Interviewer: What is the target?

Designer: Accessory Sec system protein Asp3 from Lachnospiraceae, possibly just one domain of it. The binder is a nanobody.

Interviewer: Here is the target sequence: MTGEKWTIYWNEYSSDTYLYGSEIWYHGKTDVEFQNMLMPPGTVIKQWHSKTNYQAQRIEPALPMIDGESEYRVTVAIDCQEGEAWMVRLLFFDKYDVEAGSVIIREGVSVFQCPLKTYSYRMQLINGGMTRFHFHSIVIEEIEYEPEVEEETKRRWWKRKSGKKKASGKLDDKKSEKGMNPGKKDCK

And the starting nanobody: QVQLVESGGGSVQAGGSLRLSCAASGSISSLGIIGWYRQAPGKQRELVAAIYGDDTLYYADFVKGRFTISRDNAKNTVYLQMNSLKPEDTAVYYCKAEPIRRVGEPSSPDYWGQGTQVTVSS

Predicted starting complex, target first:
Amino acid sequence: MTGEKWTIYWNEYSSDTYLYGSEIWYHGKTDVEFQNMLMPPGTVIKQWHSKTNYQAQRIEPALPMIDGESEYRVTVAIDCQEGEAWMVRLLFFDKYDVEAGSVIIREGVSVFQCPLKTYSYRMQLINGGMTRFHFHSIVIEEIEYEPEVEEETKRRWWKRKSGKKKASGKLDDKKSEKGMNPGKKDCK
Amino acid sequence: QVQLVESGGGSVQAGGSLRLSCAASGSISSLGIIGWYRQAPGKQRELVAAIYGDDTLYYADFVKGRFTISRDNAKNTVYLQMNSLKPEDTAVYYCKAEPIRRVGEPSSPDYWGQGTQVTVSS
Repeated sequence: MTGEKWTIYWNEYSSDTYLYGSEIWYHGKTDVEFQNMLMPPGTVIKQWHSKTNYQAQRIEPALPMIDGESEYRVTVAIDCQEGEAWMVRLLFFDKYDVEAGSVIIREGVSVFQCPLKTYSYRMQLINGGMTRFHFHSIVIEEIEYEPEVEEETKRRWWKRKSGKKKASGKLDDKKSEKGMNPGKKDCK
Repeated sequence: QVQLVESGGGSVQAGGSLRLSCAASGSISSLGIIGWYRQAPGKQRELVAAIYGDDTLYYADFVKGRFTISRDNAKNTVYLQMNSLKPEDTAVYYCKAEPIRRVGEPSSPDYWGQGTQVTVSS
């Protein structure tokens, strides 16, 4: 299926990362090892933004803009020990910065519908009981309505892809000094 | 419901190769992630390789280019080609499938195969 697809990496802005008591090893763009023996469940470990005030914050948006009412597939690639858990929370805001909805993702591949009045959103990686994990990526993919479903439903869910002309599908991370930590073993 | 059946395990000498197969009773294109895990005696089960519905591939660090995961949608089968096997690869290998889930709907459980033994002798 050929919907737009965006790959979200850890990036290196420490202001978006829970750093108190944390050790982080950057093995590469697709492999960031995080360890914190003291963080309680519920801690927001990392947060990505779809909108920033670059002039004031010096942070470029890490998340693609998505459309209200459209459906998206989210693929979360995180390695942690069996029995440990993570959650990915999406918080949606309208143009007045009022919460327009939220989504909790607990599985490796999930589908959600973006709330109608969404103007911006944040994506949060939340600790569900991990002390060490490897983060690889989160992929957000637009789902195109397929005609193999019922004929009548196809007409109501017409595709909007031809109206989209966003060139912001590129994956950008602000570079910073890498190689801070030597390699550490991944969680198993 | 999806049932997973592993095959291709066995005994091999170090440096040898094995190809594991995971045959699914339902369409694998409706599954979000299919992965291979292994568990050696006294150790925790660990991810070896995974293939996502969009054909994104993941390999654990210990694989170091020795294993290749692939799938054949026509046969509803996922393969793990294991080359340059070492004694430390000795384990029971499991196939796991994670369904695609719609947020707000009840989650179905992940599906596991029964496992296939791989033994690598020095």

Where is the site?

Designer: Mostly on the target's strands, around T75 to D79, V109 to F112 and H136, with loop residues E107 and G108 alongside. Numbering is sequential along each chain, with no antibody scheme. Every structure and binding effect here is computed, not measured.

Interviewer: Each candidate is compared with the best design so far, the baseline. What does I100K in CDR3 do?

Designer: I100 rests against the target's V109. With lysine, the candidate ranks lower. No reliable pose emerges, but a charged side chain probably makes a poor partner for that hydrophobic valine.

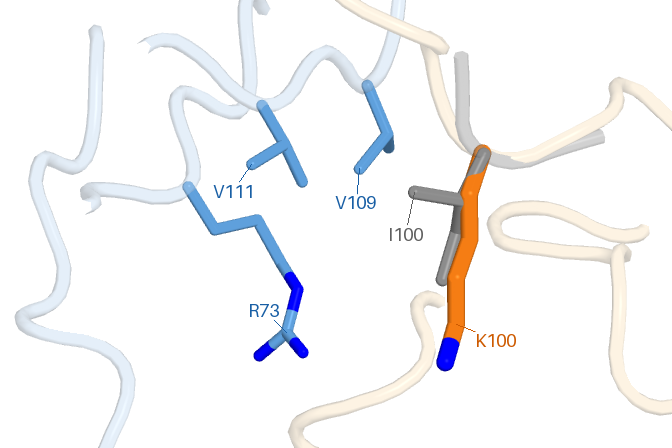
I100K on the earlier pose near target R73, V109 and V111, with the old side chain gray, the new one orange and target residues blue. Dashes in these pictures mark polar contacts in a single prediction; the text counts only contacts that most of the models share.

Interviewer: And G32K in CDR1?

Designer: G32 only grazes the target's V109. The mutant is predicted to bind worse, and its placement is uncertain. Lysine may be too bulky, or the loop may need glycine's flexibility.

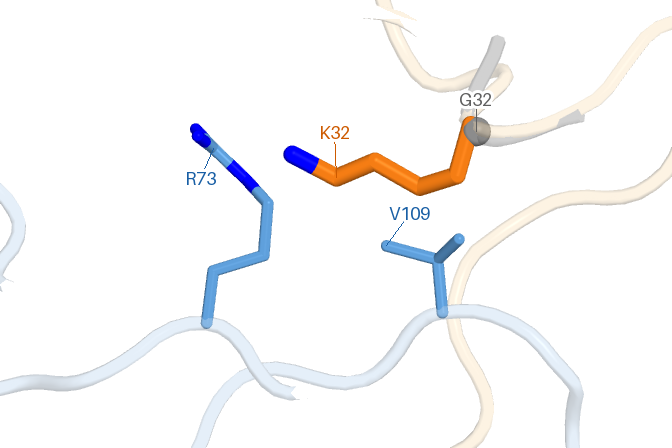
G32K on the earlier pose, near target R73 and V109.

Interviewer: What about R101S in CDR3?

Designer: R101 lies against the target's E107, while its backbone hydrogen-bonds to the backbones of target V109 and V111. The modelled interface deteriorates. There is no dependable pose to inspect, though serine plausibly offers acidic E107 less than a long, positive arginine does.

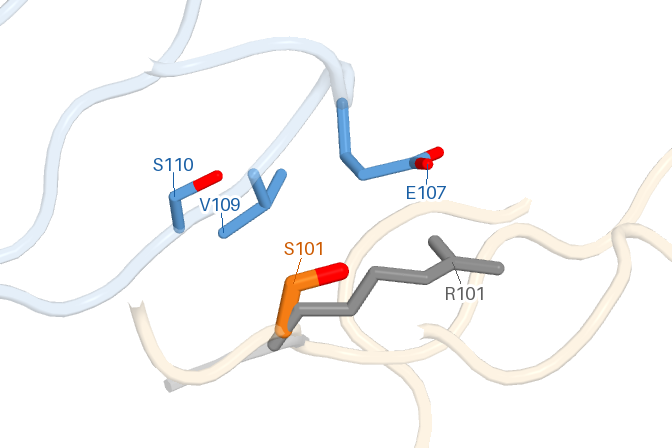
R101S with target E107, V109 and S110.

Interviewer: How does the binder's V103Q fare?

Designer: This CDR3 valine nestles against the target's own V103 and F112, and makes a backbone hydrogen bond to target V111. Glutamine ranks worse and leaves the pose unresolved. A polar amide likely suits that greasy patch poorly.

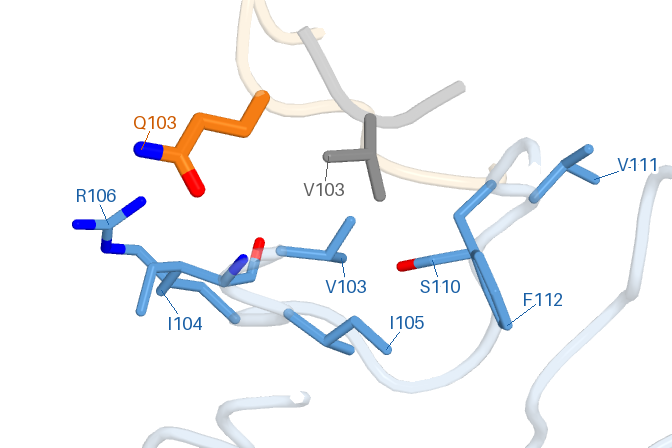
V103Q on the earlier pose, beside target V103 to R106 and S110 to F112.

Interviewer: And P99M, also in CDR3?

Designer: P99 just brushes the target's V109. The ranking is essentially unchanged, so proline stays. Methionine makes the same faint contact, suggesting this side chain matters little. The pose shifts, bringing binder I28 and S29 against target R155 and K154, for no net benefit.

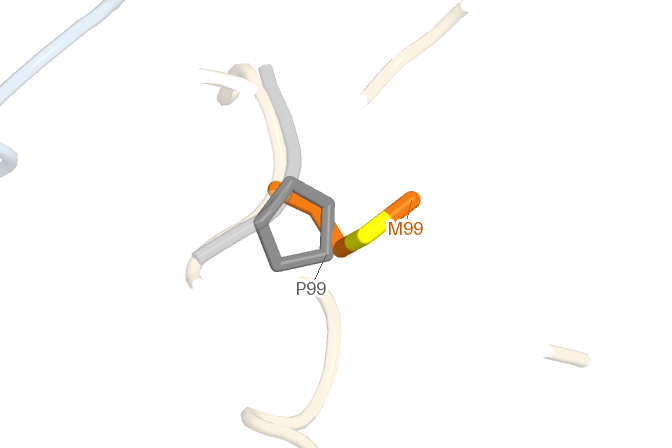
P99M with the old binder laid onto the new pose and no target residue close enough to draw.

Interviewer: What happens with Y58V in CDR2?

Designer: Y58 packs against the target's D79 and H136 and hydrogen-bonds to both. The candidate ranks far higher and becomes the baseline. Valine keeps the packing without those hydrogen bonds. The pose shifts, binder I28 meets target R155 to W157, and binder S107 loses its hydrogen bond to target E107. Perhaps the smaller side chain lets the nanobody settle more comfortably.

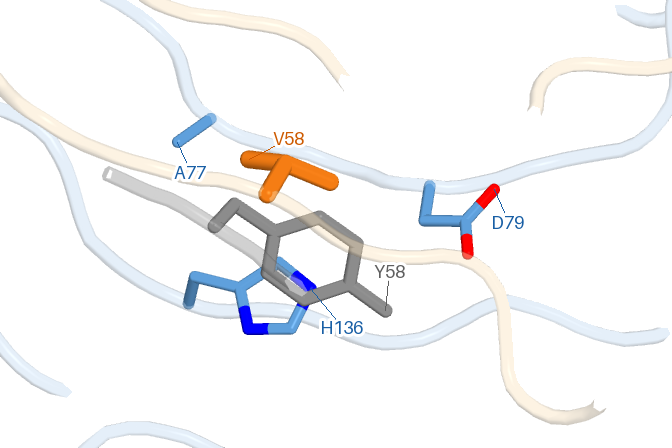
Y58V with target A77, D79 and H136.

Interviewer: With V58 in place, what about Y52F in CDR2?

Designer: Y52 now contacts the target's T75, A77 and V109, and hydrogen-bonds to the backbone of target V76. Phenylalanine gives a far poorer predicted binder, with no trustworthy pose. It lacks only the hydroxyl, so that hydrogen bond is a likely anchor.

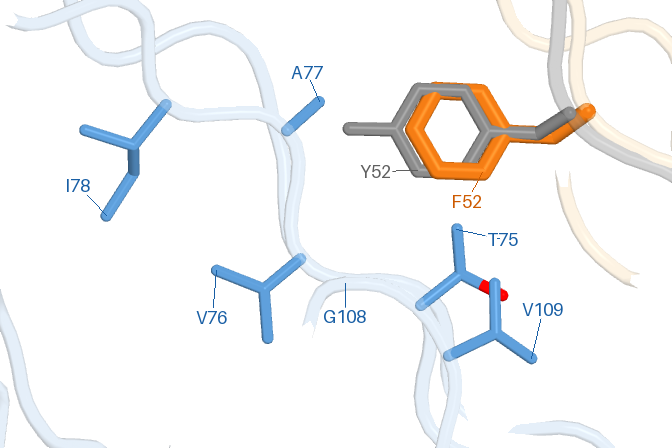
Y52F with target T75 to I78, G108 and V109.

Interviewer: And R101S on this baseline?

Designer: Here R101 touches the target's E107 and S110 and forms a salt bridge with E107, alongside its backbone bonds. The candidate ranks lower. Serine keeps the packing and backbone bonds but loses the salt bridge, and binder I28 leaves its contacts as the pose shifts. Both serine results suggest arginine's reach and charge are useful beside E107.

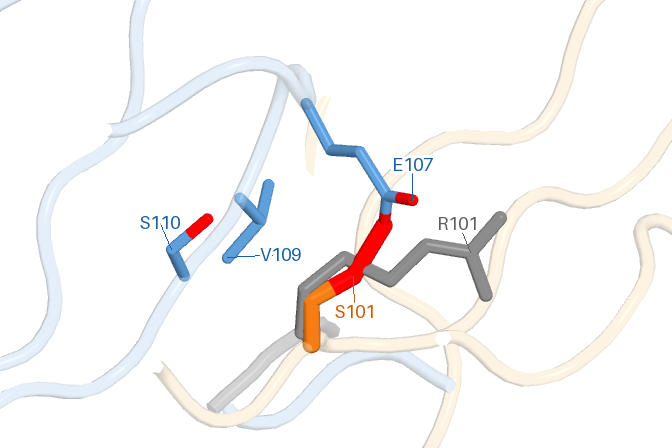
R101S with the old binder laid onto the new pose, near target E107, V109 and S110.

Interviewer: What does R102W do next door?

Designer: R102 forms a salt bridge with the target's E71. The modelled interface deteriorates sharply. The nanobody takes a different pose, with tryptophan against target E71, V111, W158, K166 and L171. That packing apparently cannot replace the charge pair.

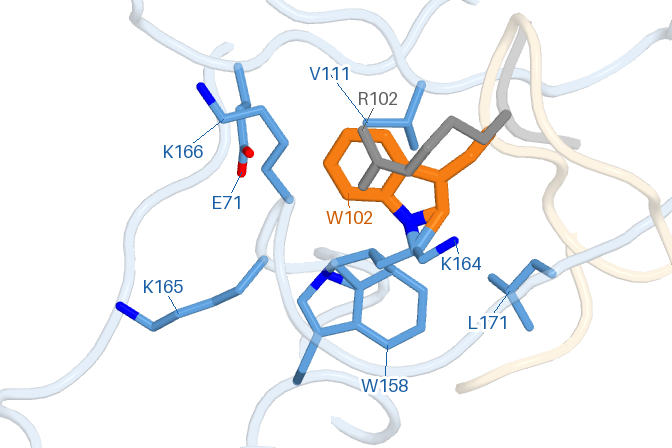
R102W with the old binder laid onto the new pose, among target E71, V111, W158, K164 to K166 and L171.

Interviewer: How about Y52H?

Designer: This replaces the tyrosine that lies on target T75, A77 and V109 and bonds to the V76 backbone. It is predicted to bind far worse, and no clear pose forms. Histidine can hydrogen-bond but is shorter, so, like phenylalanine, it probably cannot supply a polar group where tyrosine does.

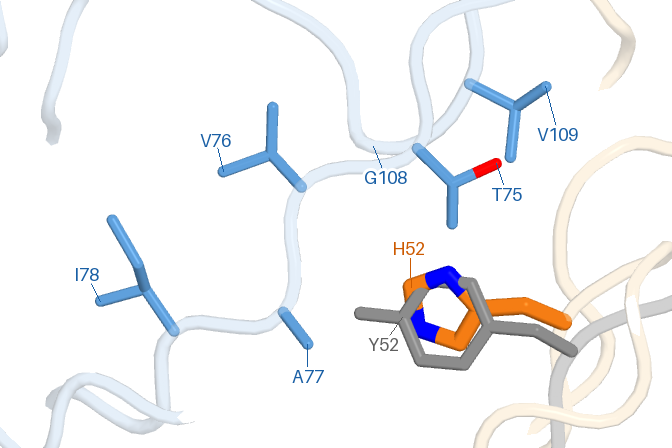
Y52H with target T75 to I78, G108 and V109.

Interviewer: And T56V in CDR2?

Designer: T56 lightly touches the target's A77 and S137. The modelled interface improves, and V56 joins V58 in the baseline. Valine also skims target V139, so swapping a hydroxyl for a methyl may suit this partly hydrophobic spot. In the shifted pose, binder L47 packs against target D79 and binder D55 forms a salt bridge with target K5. The binder's I28 contacts vanish, so they seem dispensable.

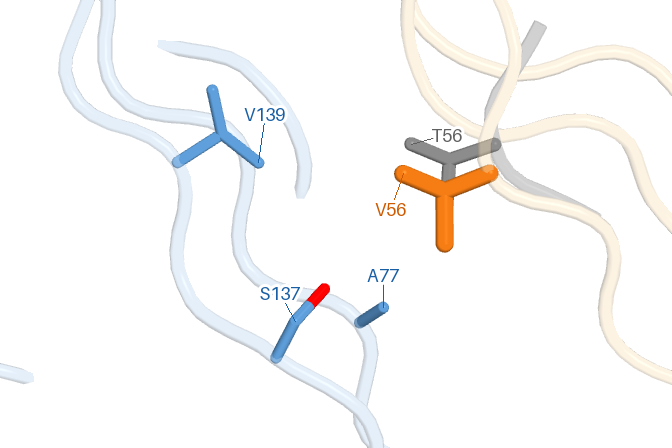
T56V with target A77, S137 and V139.

Interviewer: What about G53Q in the same loop?

Designer: G53 makes only glancing contact with the target's T75 and V109. This candidate ranks worse. Glutamine grazes target R73 and V109, and the pose moves, gaining contacts with target W158 but losing the binder's L47 contact and D55 salt bridge. There may be little room for a long side chain.

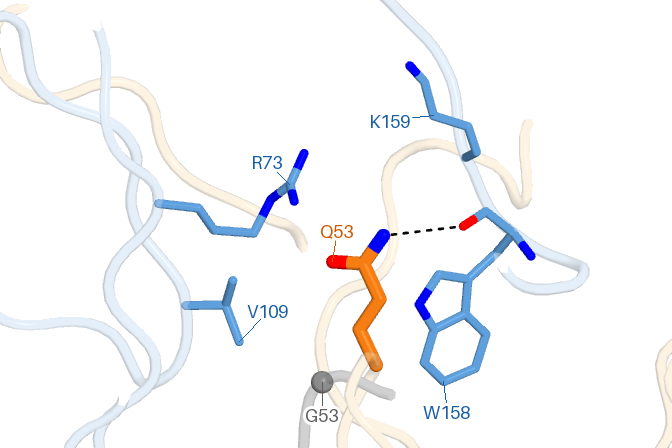
G53Q with the old binder laid onto the new pose, near target R73, V109, W158 and K159.

Interviewer: And P99R?

Designer: P99 still scarcely reaches the target's V109. The candidate ranks about level, and the baseline stands. The pose shifts, but arginine touches V109 just as lightly. As with methionine, the side chain seems peripheral.

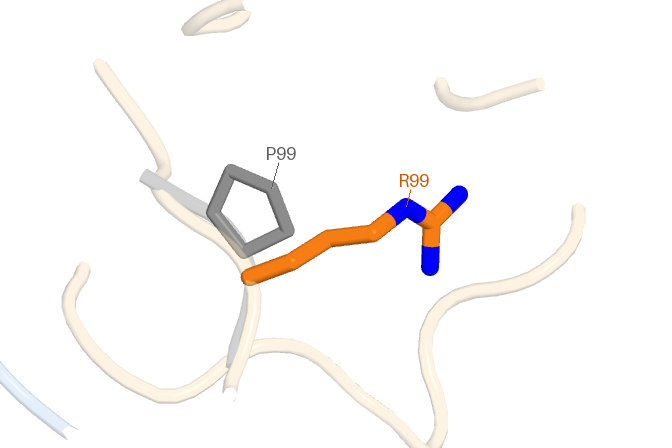
P99R, with no target residue close enough to draw.

Interviewer: What does G53R do?

Designer: It replaces that glycine at the edge of target T75 and V109, and yields a poorer predicted binder. Arginine presses against the target's R73, positive beside positive, and binder Y52 loses its packing on target V76. Repulsion may contribute, but neutral glutamine also ranks lower, so bulk or lost flexibility is the likelier shared cause.

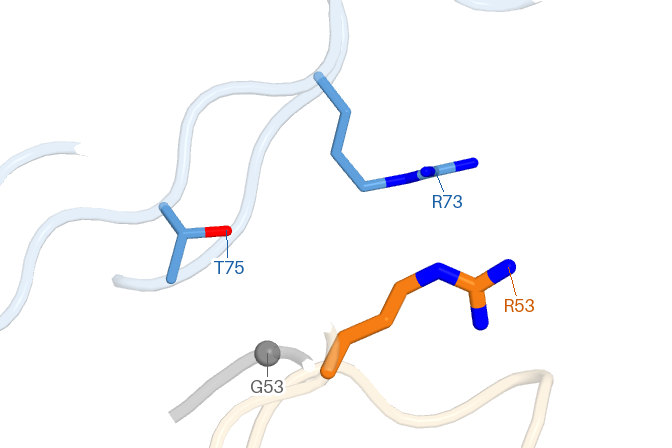
G53R with target R73 and T75.

Interviewer: How does I33V in CDR1 fare?

Designer: I33 sits against the target's G108. Valine is predicted to bind better and enters the baseline. It keeps that contact in a shifted pose. The contacts do not explain the gain, though one less carbon may ease the fit.

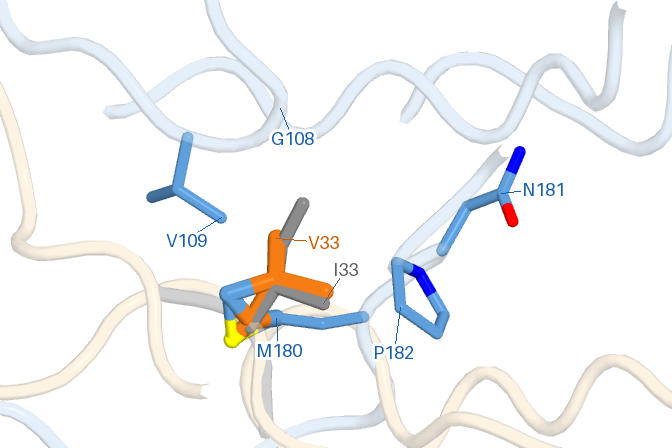
I33V with the old binder laid onto the new pose, near target G108, V109 and M180 to P182.

Interviewer: Which design is best overall?

Designer: The one carrying I33V, T56V and Y58V. It ranks far higher than the start, with a confidently predicted interface. Its sequence is: QVQLVESGGGSVQAGGSLRLSCAASGSISSLGVIGWYRQAPGKQRELVAAIYGDDVLVYADFVKGRFTISRDNAKNTVYLQMNSLKPEDTAVYYCKAEPIRRVGEPSSPDYWGQGTQVTVSS

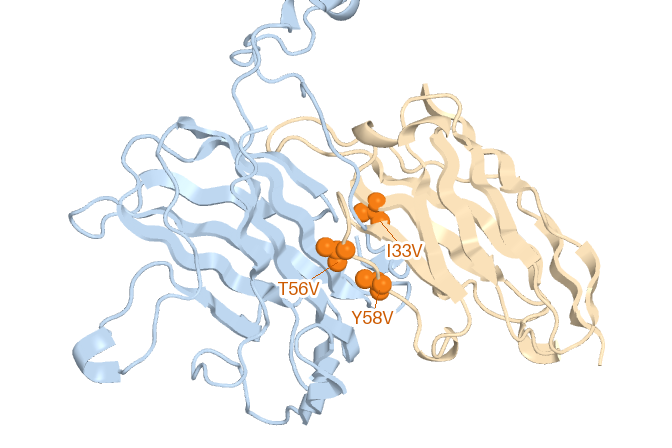
The final complex, target pale blue and binder pale orange, with side chains that differ from the start as orange spheres.

Interviewer: So what does this target want from a binder?

Designer: The predictions favor a CDR3 whose backbone pairs with target V109 and V111. Along it, they favor hydrophobic I100 and V103 against the target's V109, V103 and F112, and positive R101 and R102 opposite target E107 and E71. In CDR2, they favor tyrosine at 52 beside target V76 and A77, and compact valines at 56 and at 58, which faces target H136. Valine also suits binder position 33, against target G108, while 99 tolerates both replacements tried.

They disfavor long side chains in place of binder G32 and G53, polar or charged groups on the hydrophobic contacts, and giving up either CDR3 arginine or the hydroxyl of Y52.